Client: The target is the copper-sensing transcriptional repressor CsoR from Thermotogota: MQGVDNETRKAVLNRLKRIEGQIRGLQKMVENDRVCGDILTQVSAVNSALSKVSEMIVKGYTRKCVIEASKSGQIEELDTLIENIIKLRGV

The starting antibody Fv, numbered sequentially along each chain, is: VH: QVQLVQSGAEVKKPGSSVKVSCKASGGSFEDYFISWVRQAPGQGLEYLGYILPFNDGANYNEKFKGRVTITADKSTSTAYMELSSLRSEDTAVYYCAREDDTETPDPGDLDVWGQGTMVTVSS VL: DVVMTQSPLSLPVTLGQPASISCRSSQSLVDRDGNDDLNWFQQRPGQSPRRLIYKASNRASGVPDRFSGSGSGTDFTLKISRVEAEDVGVYYCMQDRDVDLTFGQGTKLEIK

Structure prediction before any mutation:
Amino acid sequence: MQGVDNETRKAVLNRLKRIEGQIRGLQKMVENDRVCGDILTQVSAVNSALSKVSEMIVKGYTRKCVIEASKSGQIEELDTLIENIIKLRGV
Amino acid sequence: QVQLVQSGAEVKKPGSSVKVSCKASGGSFEDYFISWVRQAPGQGLEYLGYILPFNDGANYNEKFKGRVTITADKSTSTAYMELSSLRSEDTAVYYCAREDDTETPDPGDLDVWGQGTMVTVSS
Amino acid sequence: DVVMTQSPLSLPVTLGQPASISCRSSQSLVDRDGNDDLNWFQQRPGQSPRRLIYKASNRASGVPDRFSGSGSGTDFTLKISRVEAEDVGVYYCMQDRDVDLTFGQGTKLEIK
């Protein structure tokens, strides 16, 4: 994952593994005919988890962009960050 | 090495509630499933549910839905299980358990266990 | 609920002899990947449970190779090739094919 440090990359991967576990649980609920309300509650939990992963990625990327702009004295790297944040809103 | 340390034994009256704590040490807390299992005296194991602390996503066994609430406090690395409307049948040792950090972790991976908390419900 | 039925419920064994515990589920435990979602746990006297076997036949980390799991679908077996004194305790099967995990009633292993 370019644009973020190794600590952030590991943390994102670990959380994605658990989100995958929650999705496997959703599959089991659908297969076992659980009530739709319970299934939708778990869908909402997965959505919340993915949103929090997106926040982690943006924070890690923002941190890197600010550090690189500070070292170079150039603002152009921050423009890329802004564009990526705008794209995230469309997801 | 992760360790799960639970709160001490409790004696409760029927109709009341109990809240058992499970403190994790030796690793990141919020990234791992925490599951709860109980064992009535001389009987087998019974699953209650789990939480994933980083998104507070909880799932409950249908048998206990409406009576059990599982929560987490990331600032203290502690998970909680609360059981309400207690009956004598709820007398049991209550365990928390965590999955081990594998490539495909699931909440049903009960690898690291707390020491257990005895809850006695008597009139 | 998926009902898990163990037999025998009590298993006296002579030291150094083999032991075998059966577990039957009310439904197939085969998941979408072709794995059997069946686990075995050991609970020594006064201790918390410990996972021995996952996905029917895989030993958990640190579990001696005298423990083996077999079976598929609805019918599963835990075998101990040579029982040792430290193997005394109660053994549980558990399914995680459903999100509501269920355990067998347990099999108490004793040295006679």

All structures and binding outcomes here are computational estimates, not measurements.

The first design is VH N55A. Asn55 hydrogen-bonds to the backbone of target Ala45 and rests against target Ala49. What happens?

Consultant: Computed binding goes up, and N55A is carried forward. Alanine keeps the Ala49 contact and makes a backbone hydrogen bond with target Ser48, although VH Phe54 loses one with target Lys52. A small side chain may fit this helix surface more easily.

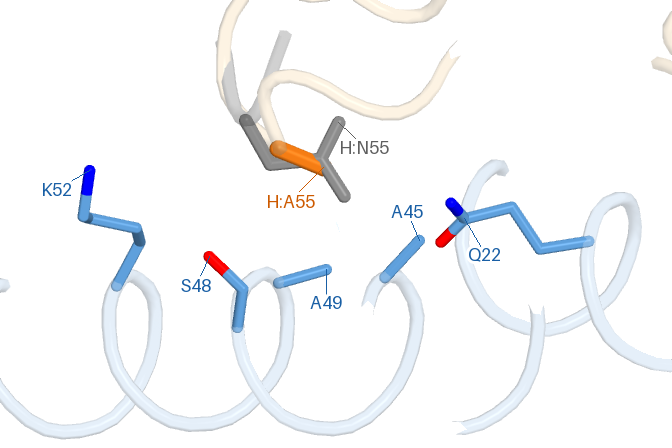
VH N55A, with the old side chain gray, the new one orange, and target residues including Ala45, Ser48 and Ala49 blue. The close-ups each come from a single predicted structure, whose polar contacts are dashed; some don't hold up in repeat predictions, and the text doesn't count them.

Client: VH Thr104 only grazes target Arg24. What does T104Y do?

Consultant: It is predicted to improve binding and joins the running best. Tyr104 makes a backbone hydrogen bond with Arg24, so the benefit may come from how the loop sits rather than from the ring itself.

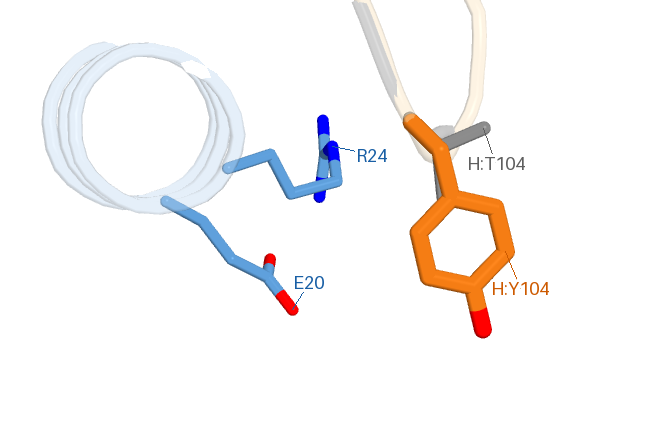
VH T104Y beside target Glu20 and Arg24.

Client: What about VH F33Y? Phe33 lies against target Arg18, Gly21 and Gln22.

Consultant: Predicted affinity is about the same, so the running best stands. Tyrosine still touches Arg18 and Gly21 and hydrogen-bonds to the backbones of Arg18 and Gln22. Those bonds may only repay the cost of removing its hydroxyl from water.

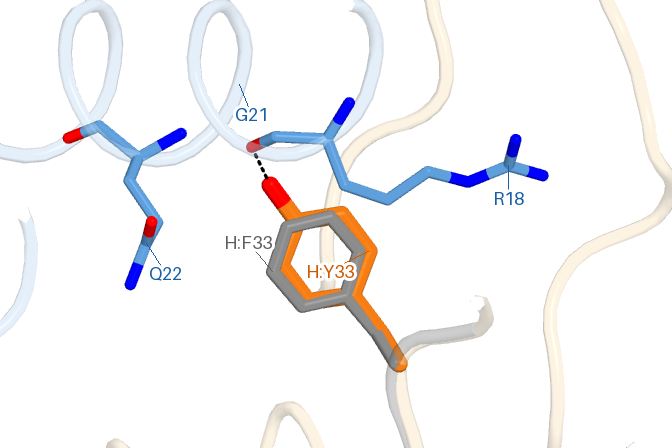
VH F33Y with target Arg18, Gly21 and Gln22.

Client: VL Arg97 forms a salt bridge with target Glu31. How does R97E fare?

Consultant: Computed binding hardly moves, and arginine stays. Glu97 puts a negative charge near Glu31, but VL Asp37 gains a salt bridge with target Lys28, and VL Arg32 reaches target Gln27. These gains may offset the repulsion.

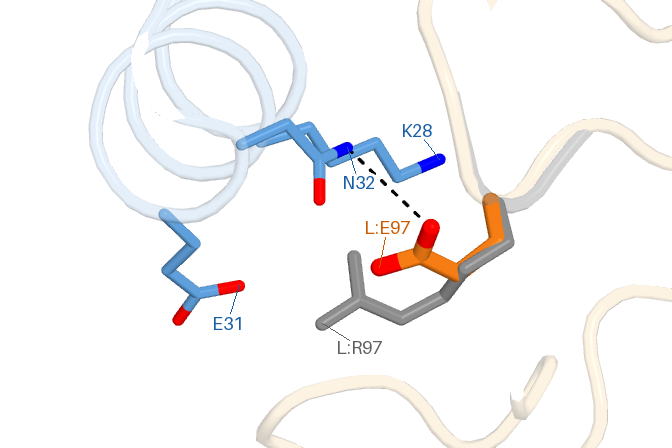
VL R97E near target Lys28, Glu31 and Asn32.

Client: And VH E30D, where the glutamate forms a salt bridge with target Arg15?

Consultant: It is expected to make little difference and is not kept. The shorter aspartate scarcely reaches Arg15, which suggests this particular bridge contributes little.

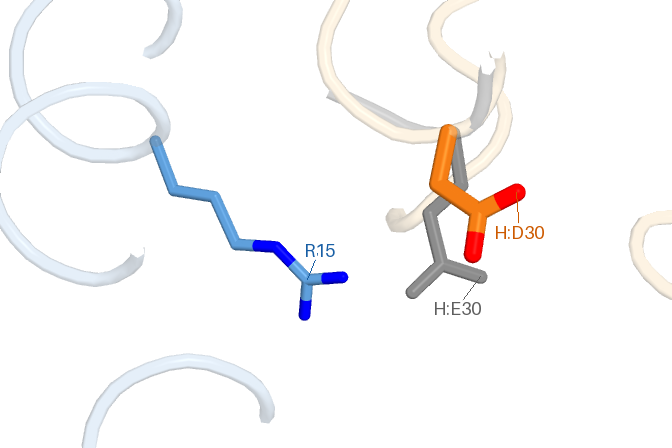
VH E30D beside target Arg15.

Client: VH Phe54 nestles among target Arg15, Ile19, Ala49 and Lys52. What follows from F54E?

Consultant: Predicted affinity is far lower, so phenylalanine stays. Glutamate touches Arg15 and forms a salt bridge with it, but leaves the other partners. VH Ala55 also loses target Ala49, and VH Tyr104 loses its bond with target Arg24. A charge pair apparently cannot replace the ring's broad nonpolar contact.

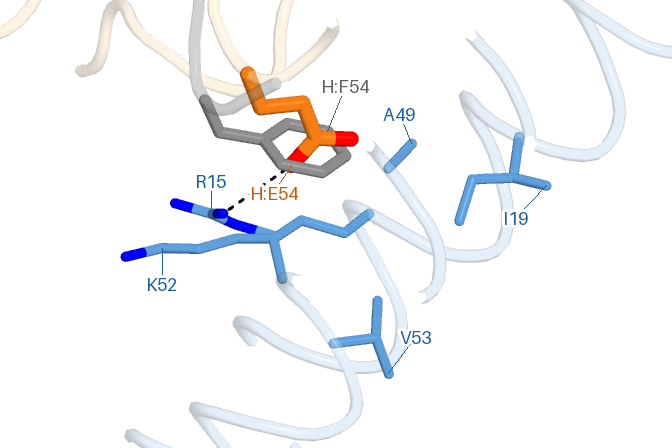
VH F54E among target Arg15, Ile19, Ala49 and Lys52.

Client: The next design combines VH E30D, F33E, F54V and A55Y. Glu30 pairs with target Arg15, Phe33 covers target Arg18, Gly21 and Gln22, Phe54 occupies the patch just described, and Ala55 touches target Ala49.

Consultant: Computed binding goes down sharply, and none is kept. No reliable bound arrangement emerges, so contacts cannot explain the drop. Removing aromatic rings while crowding position 55 could plausibly spoil the fit, but no single substitution can be blamed.

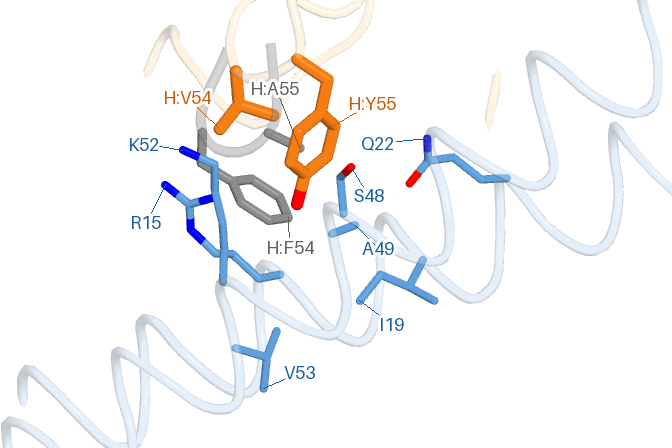
VH A55Y and F54V with target residues including Arg15, Ile19, Ser48 and Ala49.

Client: What about VH Y32W and F54V with VL R97Q and D100Q? VH Tyr32 leans on target Arg18, VH Phe54 covers its patch, and VL Arg97 and Asp100 form salt bridges with target Glu31 and Arg34, respectively.

Consultant: The set is expected to hurt greatly and is dropped. The antibody's placement is too uncertain to assign new contacts. Losing the Phe54 ring and those charges may matter, though their effects cannot be separated from that of Y32W.

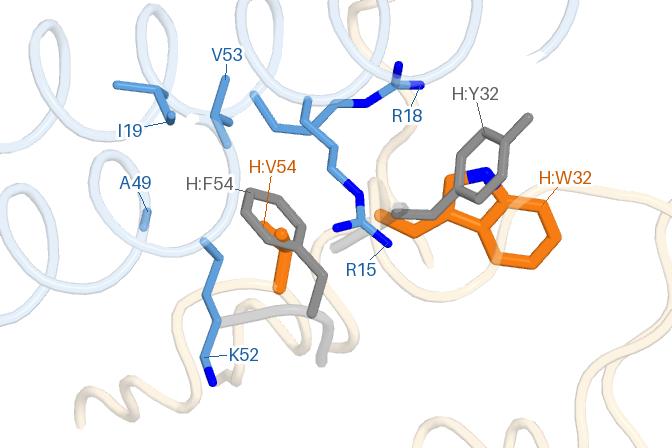
VH F54V and Y32W, overlaid on the earlier design's pose, near target Arg15, Arg18, Ile19 and Ala49.

Client: VH Leu52 contacts target Arg18 and Gln22. Does L52I matter?

Consultant: Predicted affinity is essentially unchanged, and leucine remains. Isoleucine keeps Arg18 but loses Gln22, while VL Arg97 gains a backbone hydrogen bond with target Asn32. The position seems to tolerate another hydrophobic shape.

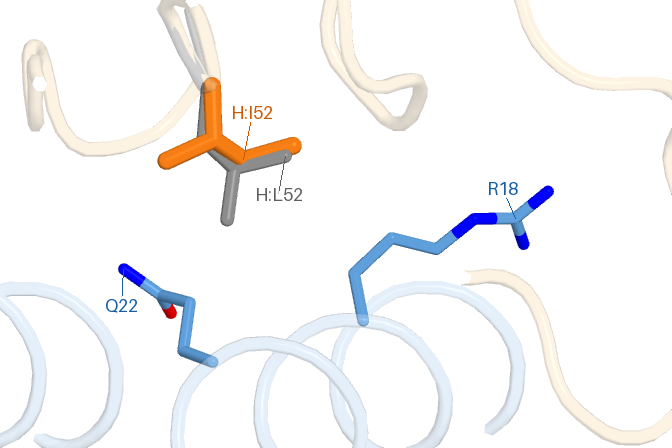
VH L52I with target Arg18 and Gln22.

Client: VH D106Q replaces an aspartate that forms a salt bridge with target Arg24. What is the result?

Consultant: Computed binding holds roughly level, so the running best is unchanged. Glutamine rests against Arg24 without pairing charges. Water competes strongly for charged groups, which may explain why a neutral contact serves about as well.

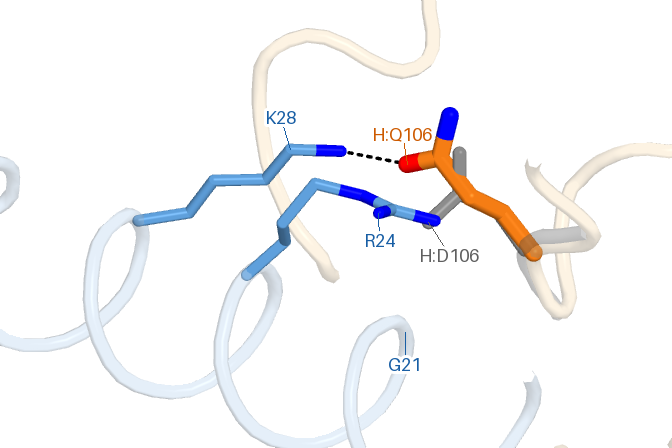
VH D106Q near target Gly21, Arg24 and Lys28.

Client: How about VH F54D, replacing the ring that touches target Arg15, Ile19, Ala49 and Lys52?

Consultant: It is predicted to impair binding severely and is discarded. Aspartate makes only a salt bridge with Arg15, while VH Asp31 loses its own bridge to that residue. As with glutamate, the likely cost is leaving the nonpolar patch uncovered.

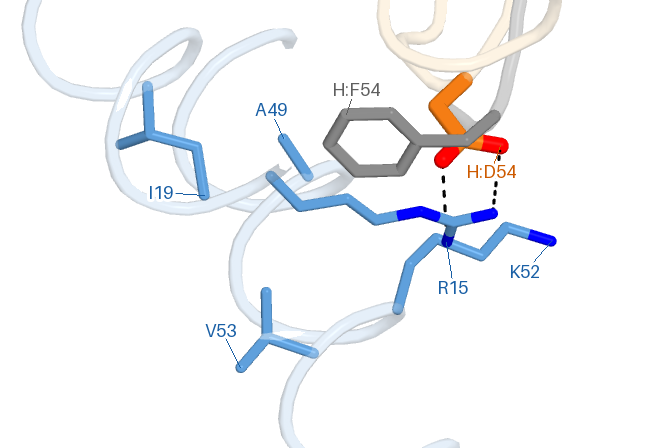
VH F54D among target Arg15, Ile19, Ala49 and Lys52.

Client: Another design combines VH F33Y, G57A, A58T and N59Y. Phe33 lies on target Arg18, Gly21 and Gln22, and Gly57 skims target Ala45. Ala58 has a backbone hydrogen bond with target Gln42, which Asn59 also touches and hydrogen-bonds to.

Consultant: Predicted affinity is higher, and the whole set enters the running best. Tyr33 touches Arg18 and bonds to the backbones of Arg18 and Gln22. Ala57 makes only glancing contacts, Thr58 keeps the backbone bond, and Tyr59 lies against Gln42 while hydrogen-bonding to target Arg34. F33Y alone is about neutral, so the gain probably involves the other substitutions, but none is isolated.

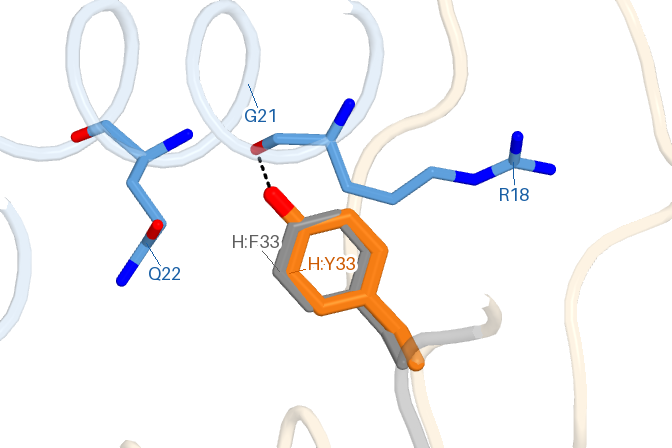
VH F33Y in the combined design, with target Arg18, Gly21 and Gln22.

Client: What does VH F54L do? The phenylalanine still sits against target Arg15, Ile19, Ala49 and Lys52.

Consultant: Computed binding goes down steeply, so Phe54 is retained. Leucine holds only Ala49. VH Tyr33 also loses its contacts with target Arg18 and Gln22, though VH Asp31 gains a salt bridge with Arg18. Hydrophobicity alone seems insufficient: the ring's size and flat shape probably span the patch and help seat its neighbours.

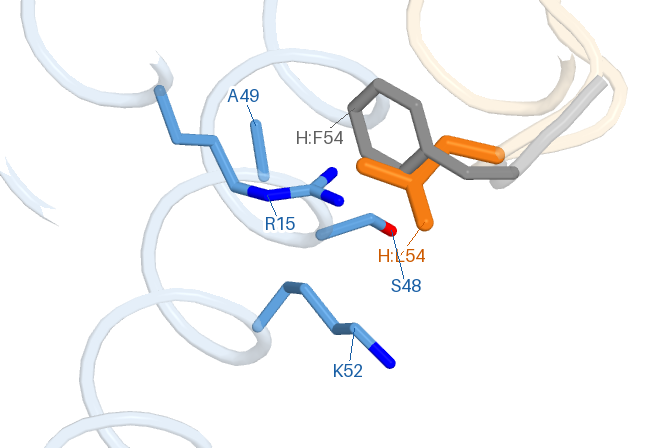
VH F54L, with the old binder overlaid on the new pose, near target Arg15, Ser48, Ala49 and Lys52.

Client: VL Asp98 hydrogen-bonds to target Asn32. What about D98L?

Consultant: It is expected neither to help nor to hurt appreciably, and is left out. Leucine rests against Asn32, apparently trading the hydrogen bond for a contact of similar worth.

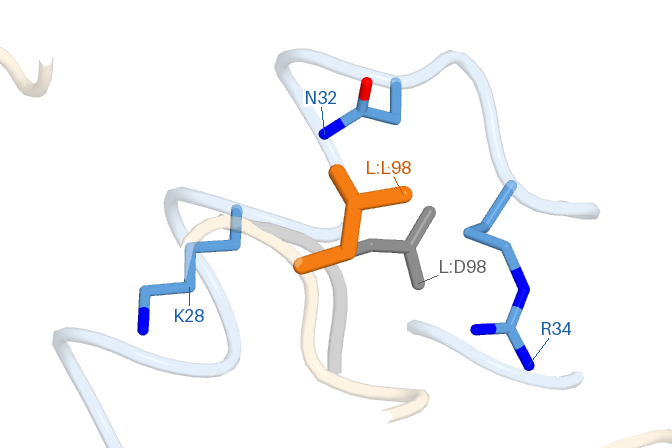
VL D98L near target Lys28, Asn32 and Arg34.

Client: VH Asp31 touches target Asn14 and Arg15, forms a salt bridge with the latter, and has a backbone hydrogen bond with target Arg18. How does D31E compare?

Consultant: Predicted affinity is similar, and aspartate stays. Glutamate keeps the backbone bond and still touches Arg15, but loses the salt bridge and Asn14. VH Glu30 now presses against Arg15, perhaps compensating.

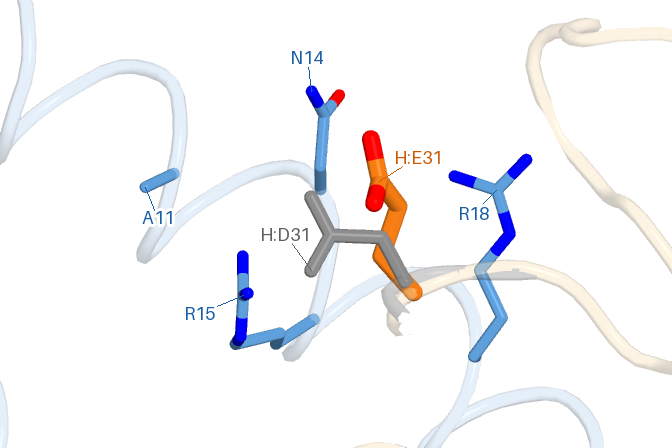
VH D31E with target Ala11, Asn14, Arg15 and Arg18.

Client: And VH L52F, at the leucine lying against target Arg18 and Gln22?

Consultant: There is little change in computed binding, so it is not adopted. Phe52 touches target Arg15 and Arg18, while VH Phe54 exchanges target Ile19 and Ala49 for target Val53 and Met56. The Phe54 ring seems to find comparable nonpolar surface nearby.

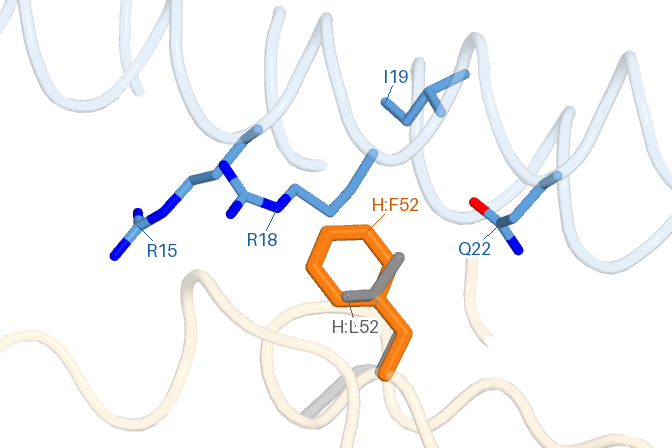
VH L52F beside target Arg15, Arg18, Ile19 and Gln22.

Client: Which design is best overall?

Consultant: The one carrying VH F33Y, N55A, G57A, A58T, N59Y and T104Y, with VL unchanged. Its predicted affinity is far higher than the starting design's, and its interface is modelled with confidence. The sequence is: VH: QVQLVQSGAEVKKPGSSVKVSCKASGGSFEDYYISWVRQAPGQGLEYLGYILPFADATYYNEKFKGRVTITADKSTSTAYMELSSLRSEDTAVYYCAREDDTEYPDPGDLDVWGQGTMVTVSS VL: DVVMTQSPLSLPVTLGQPASISCRSSQSLVDRDGNDDLNWFQQRPGQSPRRLIYKASNRASGVPDRFSGSGSGTDFTLKISRVEAEDVGVYYCMQDRDVDLTFGQGTKLEIK

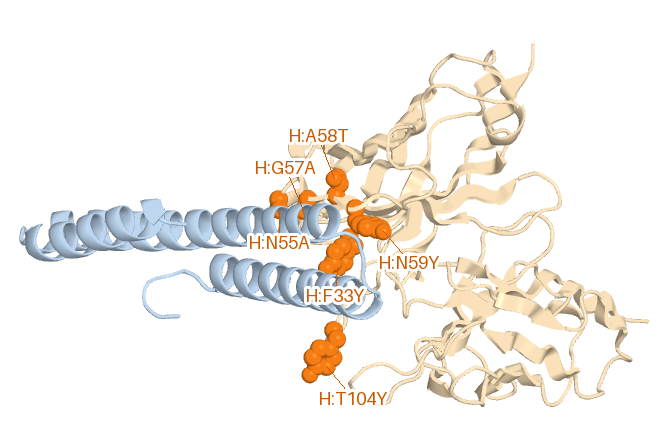
The whole final complex, with the target pale blue, the binder pale orange, and side chains that differ from the start as orange spheres.

Client: What does this target want from a binder?

Consultant: Most clearly, the predictions favor phenylalanine at VH 54, covering target Ile19, Ala49 and the neighbouring Arg15 and Lys52. They also favor a small alanine at VH 55, tyrosine at VH 104 by target Arg24, and VH Tyr33, Ala57, Thr58 and Tyr59 as a group, reaching target Arg18, Gln22, Arg34 and Gln42. VH 52 accepts several hydrophobic shapes.

Around these, acidic residues meet the target's positive charges: VH Glu30 and Asp31 at Arg15, VH Glu99 and Asp101 at Arg18, VH Asp106 at Arg24, and VL Asp100 at Arg34. The bridges from VH 30, 31 and 106, like that from VL Arg97, can each be lost at little predicted cost; the others are not examined alone.

The predictions argue against trading the VH Phe54 ring for an acid or a smaller aliphatic side chain, even when a new salt bridge is on offer.